Target, a flavin reductase like domain-containing protein: MKEISWDEALEWGSPYPYVLAVTVDKDGRPNAIGLAWWTFCSWEPKMLAISVGRERYSHECLEACGEFVLCFPSEEQKEGAWLCGTKSGRKIDKFKEGGFKAVPSKKVTPPIIEGSTVAFECKVVNKVETGDHTLFIGEIVAIHGTPERLKHLYSIHYRKLVSIDCRGNYKYNL

Starting design, a 70-residue minibinder: GKSLKDLYEELKVLEKALKKTGNKKEAEEAKDMAEFIEETFDPDDFGEFDAFYYYVAGLVERFEEIVKNS

Predicted complex (target, then binder):
Amino acid sequence: MKEISWDEALEWGSPYPYVLAVTVDKDGRPNAIGLAWWTFCSWEPKMLAISVGRERYSHECLEACGEFVLCFPSEEQKEGAWLCGTKSGRKIDKFKEGGFKAVPSKKVTPPIIEGSTVAFECKVVNKVETGDHTLFIGEIVAIHGTPERLKHLYSIHYRKLVSIDCRGNYKYNL
Amino acid sequence: GKSLKDLYEELKVLEKALKKTGNKKEAEEAKDMAEFIEETFDPDDFGEFDAFYYYVAGLVERFEEIVKNS
Repeated sequence: MKEISWDEALEWGSPYPYVLAVTVDKDGRPNAIGLAWWTFCSWEPKMLAISVGRERYSHECLEACGEFVLCFPSEEQKEGAWLCGTKSGRKIDKFKEGGFKAVPSKKVTPPIIEGSTVAFECKVVNKVETGDHTLFIGEIVAIHGTPERLKHLYSIHYRKLVSIDCRGNYKYNL
Repeated sequence: GKSLKDLYEELKVLEKALKKTGNKKEAEEAKDMAEFIEETFDPDDFGEFDAFYYYVAGLVERFEEIVKNS
């Protein structure tokens, strides 16, 4: 083994699960941000965390809204999912430009992106300042899935999206 | 802090410095990343993919260290 740089570690550790955090702005308009810095962090109660830089538009939306829907984009959504990572919601309507259909969530204000493989409705219950980021910790209050769309998108060193079928035939079943 | 546009401009400067110091592979990497940023992002809308920003920031730091130590 040898000592390596941050960028080499992120490249060589690919792929990373790519997700869309859906929020609403102060006017109730939906926005989505592409993320790879997230994790499940509790079973009882069920929680996950997303890490968002303090200068991002979605950071403002999360601070104001206190709720989000974490959507796992399907392969069919690759262009819109990528757009959410490359464009700011300050200037465009990402749902319209990304070709997403918003459907009402069950327990939170931000909508679900229809056709996501999985969607988690989250209420922010804690925030931790982690250097130049805020780690938003959300309690999962509803869970959705699309059984006919199980090819989820992953990023390769944040330049490409690839899909992985969770029901894929892999040589080593554990 | 630095924007993705700032990092893009730094990569262009670093490409030239890496060539001057004989680091041709790293210079090509700097060039490729700058072209990717220019092609992929709106000129007025740099940097909503937070993880990508920090991947690029790390790349810039590595190249700066190589030039410094060359």

The site combined an aromatic and aliphatic patch on the target (Y18, L35, W37, W82, Y158) with basic residues (R56, K87, R159) and an acidic helix carrying D7 and E8. The binder met it with its second helix, its third helix and the loop between them. All structures and effects on binding described here were computed, not measured, and may be mistaken.

D42T was predicted to bind far more weakly than the starting design. Binder D42, in the loop, had only grazed target K87, and with threonine the complex could not be modelled reliably. So faint a contact does not explain the size of the loss. Aspartate may have helped shape the loop or offered a useful charge near the lysine.

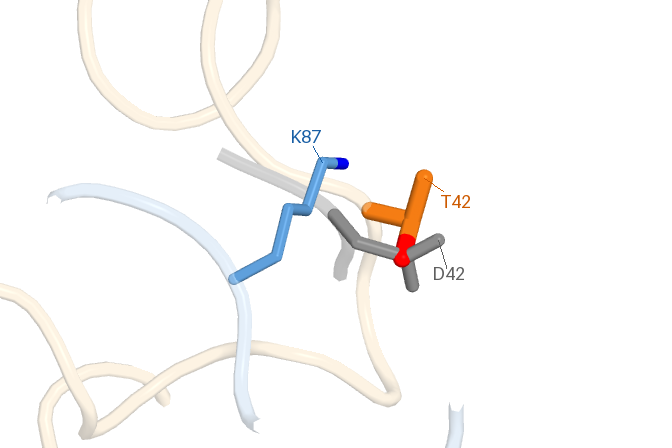
D42T beside target K87, with the old side chain in gray, the new one in orange and target residues in blue, as in all the close-ups. Throughout, dashed lines are the polar contacts of just the one model drawn; only those that persist from model to model count as bonds in the text.

F49L with R62K scored far below the starting design. Binder F49 had reached from the loop to target Y18, L35, W82, G85 and Y158, with a backbone hydrogen bond to G85. Binder R62, on the third helix, had formed a hydrogen bond to target S5 and a salt bridge to D7. The variant had no dependable pose. Leucine lacks the broad aromatic face and lysine offers fewer hydrogen-bond donors, so either could have been responsible.

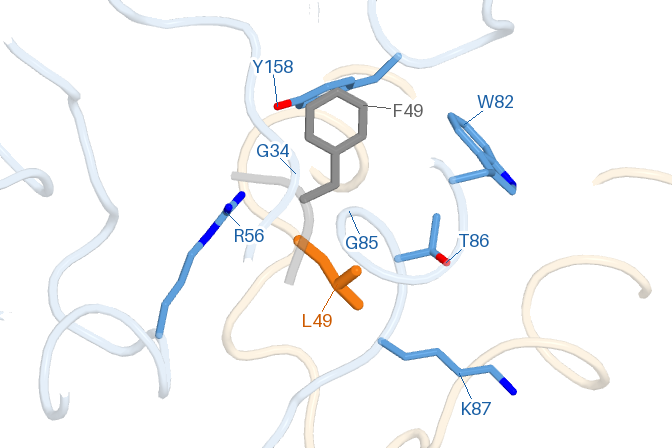
F49L among target residues including W82, G85 and Y158.

D42S was expected to reduce affinity, though less severely than D42T. The glancing contact with target K87 again gave way to an uncertain pose. Serine and threonine both replace a carboxylate with a neutral hydroxyl, which suggested that being small and polar was not enough here.

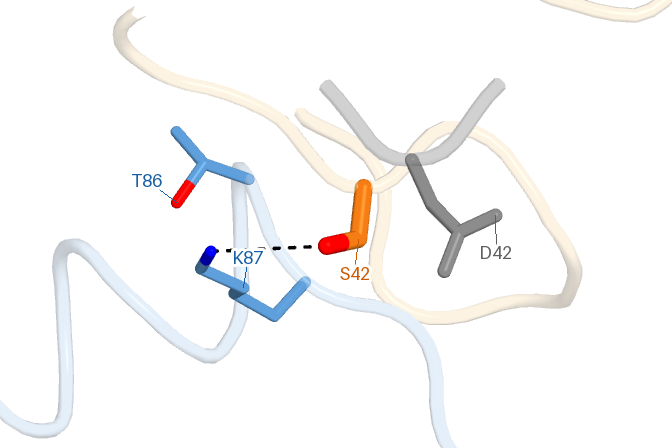
D42S near target T86 and K87.

The D50Q variant scored below the starting design. On the binder's third helix, D50 had made a salt bridge with target R56 and hydrogen bonds to H133 and the backbone of G53. Glutamine kept the G53 bond, added one to the backbone of target S51 and lay against V52 and R56, but lost the salt bridge and the H133 bond. Binder A51 also came away from target W37. A short, charged side chain apparently suited this spot better than a longer, neutral one.

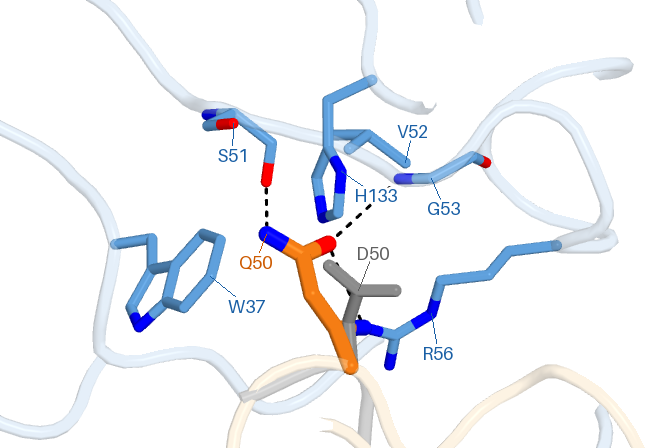
D50Q with target W37, S51, V52, G53, R56 and H133.

Together, F49R and G58V were predicted to bind much more weakly, and the binder could not be placed with confidence. Arginine put a charge where binder F49 had lain among largely nonpolar target residues. Valine added bulk in the third helix, where G58 had just brushed target W6 and D7. Both are plausible costs, and this variant could not separate them.

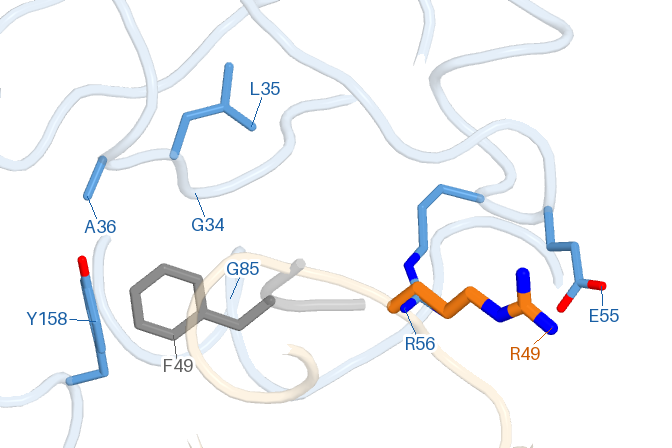
F49R, laid onto the earlier design's pose, near target residues including L35, R56, G85 and Y158.

F41S was expected to reduce affinity sharply. Binder F41, in the loop, had rested against target T86, and no reliable arrangement emerged with serine. That contact seems too modest to explain the result, so the ring may also have supported the binder's own fold.

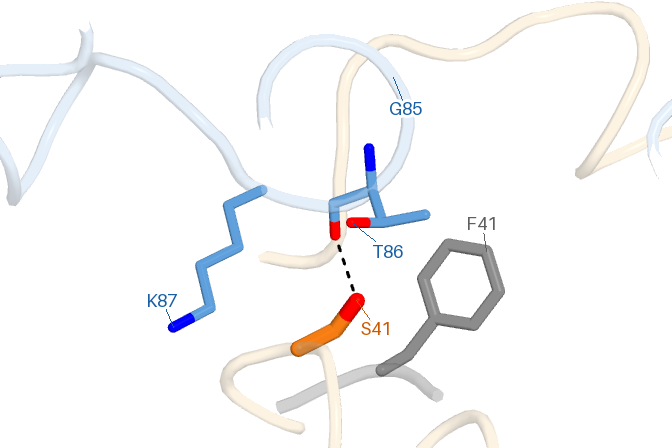
F41S beside target G85, T86 and K87.

F46D was predicted to bind more tightly, and this variant became the working design. The phenylalanine in the binder's loop had made no consistent contact with the target, while the aspartate came just within reach of target R56. Elsewhere, binder D42 gained a salt bridge with target K87, binder F49 reached target A36, and binder F52 settled against target R159. An acid near this basic part of the site probably helped, perhaps by letting the whole loop seat better.

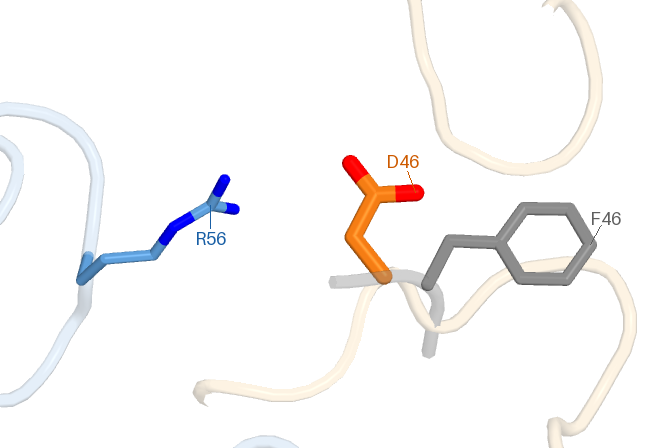
F46D near target R56.

E48T scored far below the working design. There, binder E48 had formed hydrogen bonds with target N31, Y57, S58 and G85, lain against I33 and S88, and made a salt bridge with K94. Threonine made only a backbone hydrogen bond to target R56. Binder D45 and D46 picked up contacts with target K91 and R56, respectively, but the links from binder D42 and F52 to target K87 and R159 disappeared. Threonine presumably lacked the reach and charge to hold this polar network together.

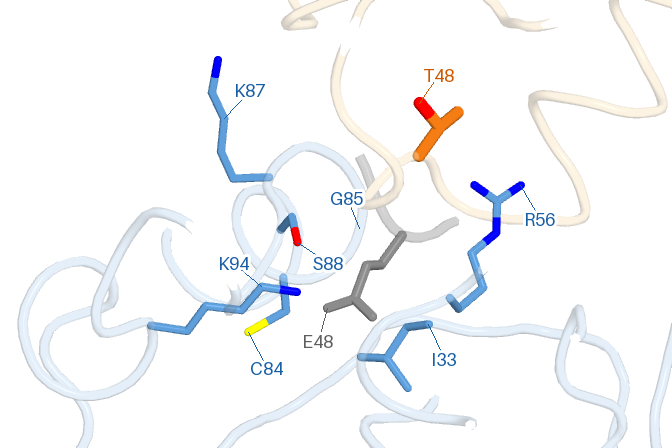
E48T among target residues including I33, R56, G85, S88 and K94.

Pairing Y54H with G58K was expected to reduce affinity greatly. Binder Y54, on the third helix, had lain against target W37 and H133, with a hydrogen bond to D132 and a backbone hydrogen bond to W6. The variant's pose was uncertain. Histidine may have been too short to replace tyrosine, or lysine may have crowded target W6 and D7, despite its potential attraction to the aspartate.

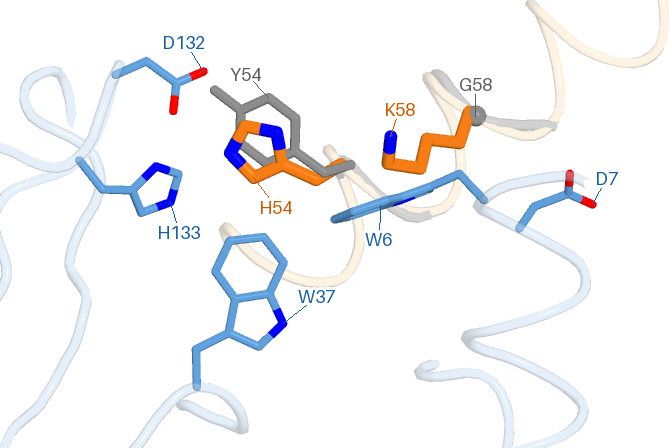
Y54H and G58K, laid onto the earlier design's pose, with target W6, D7, W37, D132 and H133.

The double substitution D42Q and E48Q was predicted to bind far more weakly. It neutralized two acids in the binder's loop that had paired with target K87 and K94, respectively, and left no trustworthy model of the complex. Glutamine has nearly the shape of glutamate but cannot form a salt bridge. The result fitted a need for negative charge in the loop, without showing which position mattered more.

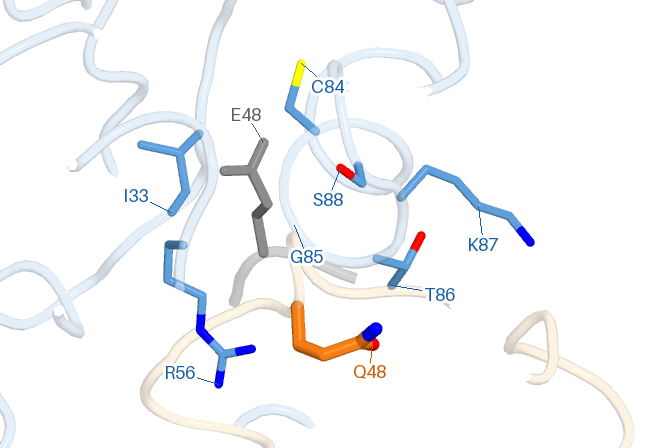
E48Q near target residues including I33, R56, G85 and S88.

A51P with L59N scored well below the working design, by a large margin. In the third helix, binder A51 had nestled against target W37 and Y158, and binder L59 against target D7. Neither new residue could be positioned reliably. Proline removes a backbone hydrogen-bond donor, and asparagine is more polar and less favorable to helices than leucine, so either might have disturbed this helix.

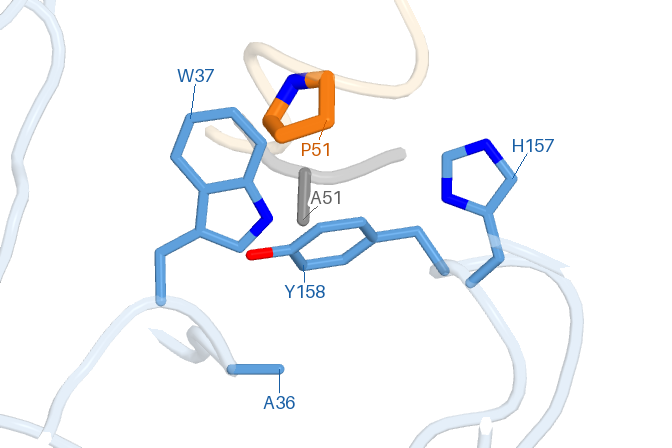
A51P with target A36, W37, H157 and Y158.

Combining F49R and R62E was expected to cause a large drop in affinity, and it gave no convincing pose. Arginine again replaced the binder's ring in the nonpolar patch around target L35, W82 and Y158. Glutamate reversed the charge that had paired with target D7, beside the equally acidic E8. Both changes looked chemically unsuitable, although neither was tested alone.

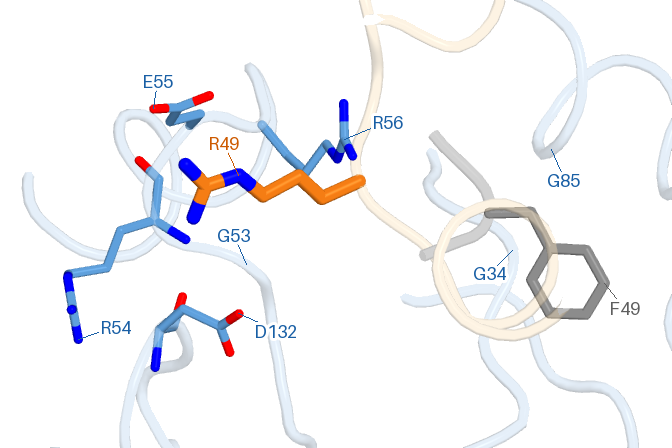
F49R, laid onto the earlier design's pose, near target residues including G34, R56 and G85.

The F41L variant was predicted to bind much more weakly. Binder F41 had touched target T86, whereas the leucine variant could not be confidently placed. Since serine had also fared poorly, nonpolar character alone seemed insufficient, and the size or flatness of the ring probably mattered.

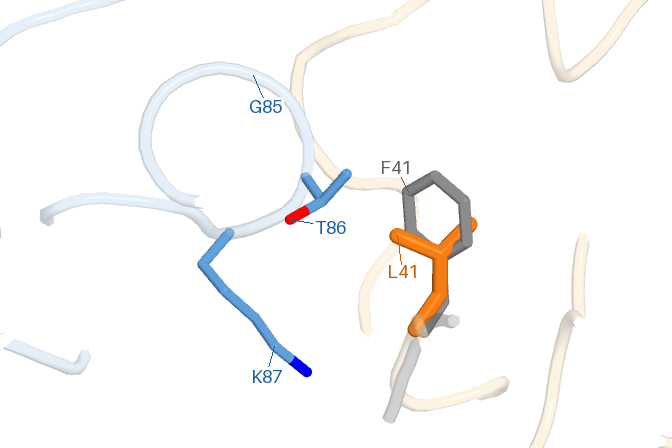
F41L beside target G85, T86 and K87.

L59M scored above the working design and was carried forward along with F46D. Methionine lay against target D7 just as leucine had, and the new contact was a distant one, a salt bridge from binder D32 to target R159. The flexible, unbranched side chain may have let the helices settle slightly differently, but the local contacts did not explain the gain.

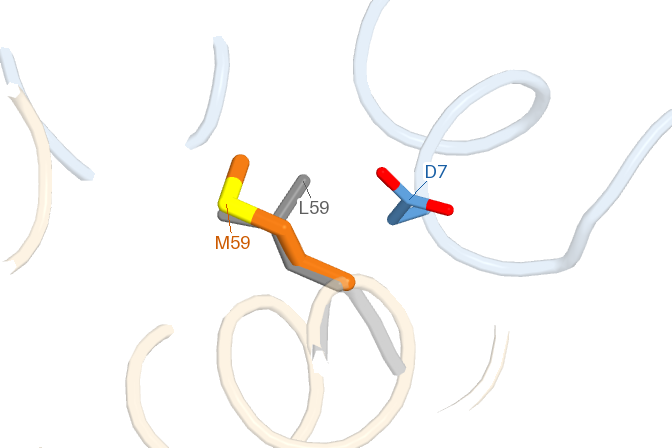
L59M next to target D7.

Y54E with G58K was expected to reduce affinity substantially, and the position of the binder became uncertain. Glutamate removed the ring that had rested on target W37 and H133 and put an acid where tyrosine had bonded to target D132, a likely repulsion. Lysine again replaced the glycine near target W6 and D7, so the loss could not be assigned to position 54 alone.

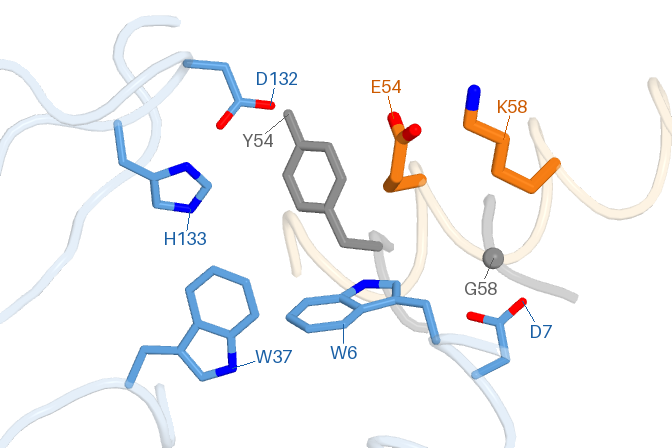
Y54E and G58K, laid onto the earlier design's pose, with target W6, D7, W37, D132 and H133.

M33Y with Y53L was predicted to bind more tightly, and both substitutions entered the working design. On the binder's second helix, tyrosine kept methionine's contact with target R159 and added a hydrogen bond to H157. Position 53, on the third helix, only skimmed target R56 before and after. Binder D46 gained a salt bridge with target R56, although binder E29 came near the like-charged target D7, and hydrogen bonds from binder D44, E48 and R62 to target K91, G89 and S5, respectively, were lost. The new polar links plausibly outweighed these costs, but neither substitution could be credited separately.

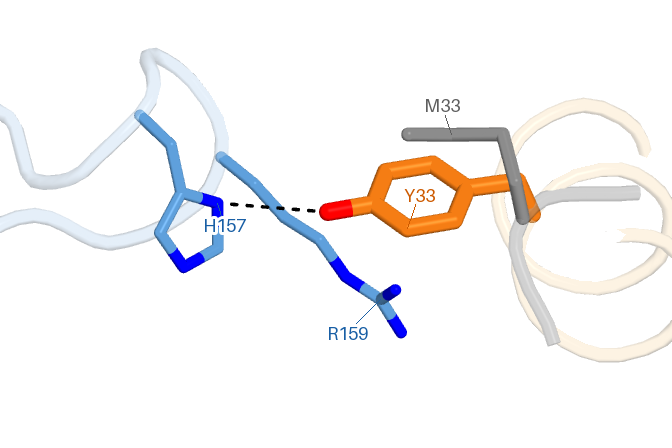
M33Y with target H157 and R159.

Y54R scored far below the working design. Binder Y54 had still lain against target H133 and made its backbone hydrogen bond to W6, while arginine yielded no reliable pose, even with the acidic target D132 nearby. Made on its own, this substitution suggested that the tyrosine itself mattered, in keeping with the paired histidine and glutamate variants.

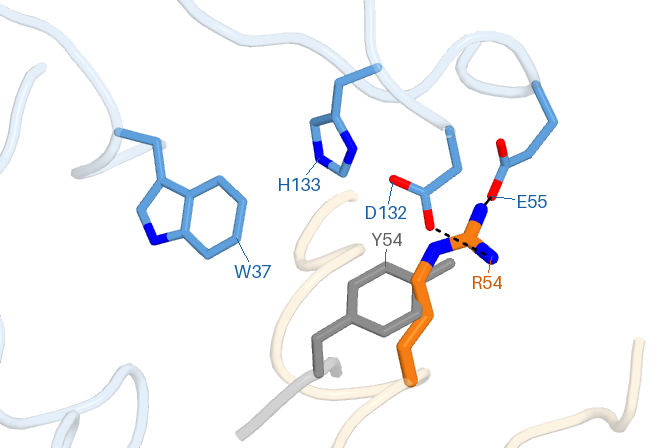
Y54R near target W37, E55, D132 and H133.

The best design overall carried M33Y, F46D, Y53L and L59M. It was predicted to bind far more tightly than the starting design, with a confidently modelled interface.

Final design: GKSLKDLYEELKVLEKALKKTGNKKEAEEAKDYAEFIEETFDPDDDGEFDAFLYYVAGMVERFEEIVKNS

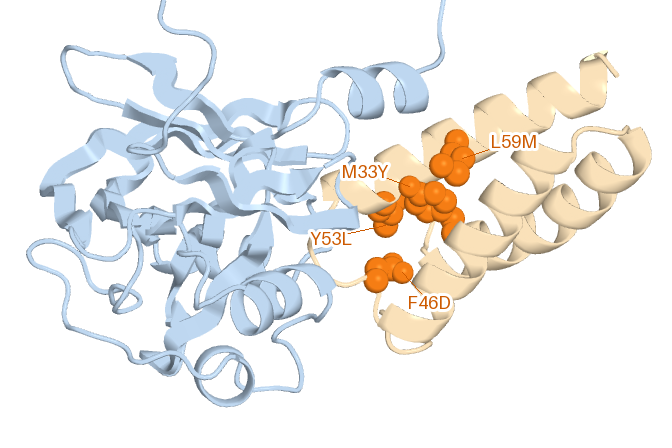
The final complex, with the target in pale blue, the binder in pale orange and side chains that differ from the start as orange spheres.

For this target, the predictions favored an aromatic center flanked by well-placed acids. Binder F49 occupied the patch around target Y18, L35, W82 and Y158, although it was only ever changed alongside another residue. Single substitutions supported keeping binder F41 against target T86 and binder Y54 against target H133. The preferred acids were binder D42 facing target K87, D46 and D50 facing target R56, and the longer E48 reaching target S58 and K94.

Around this center, the predictions favored binder M59 beside target D7 and, as a pair, binder L53 and Y33, the latter against target H157 and R159. Evidence for keeping small residues at binder positions 51 and 58, and arginine at 62 opposite target D7, came only from double substitutions. The changes to avoid were neutralizing the acids at binder positions 42, 48 and 50, replacing the rings at 41, 49 and 54, and, more tentatively, adding proline or bulk to the target-facing side of the third helix.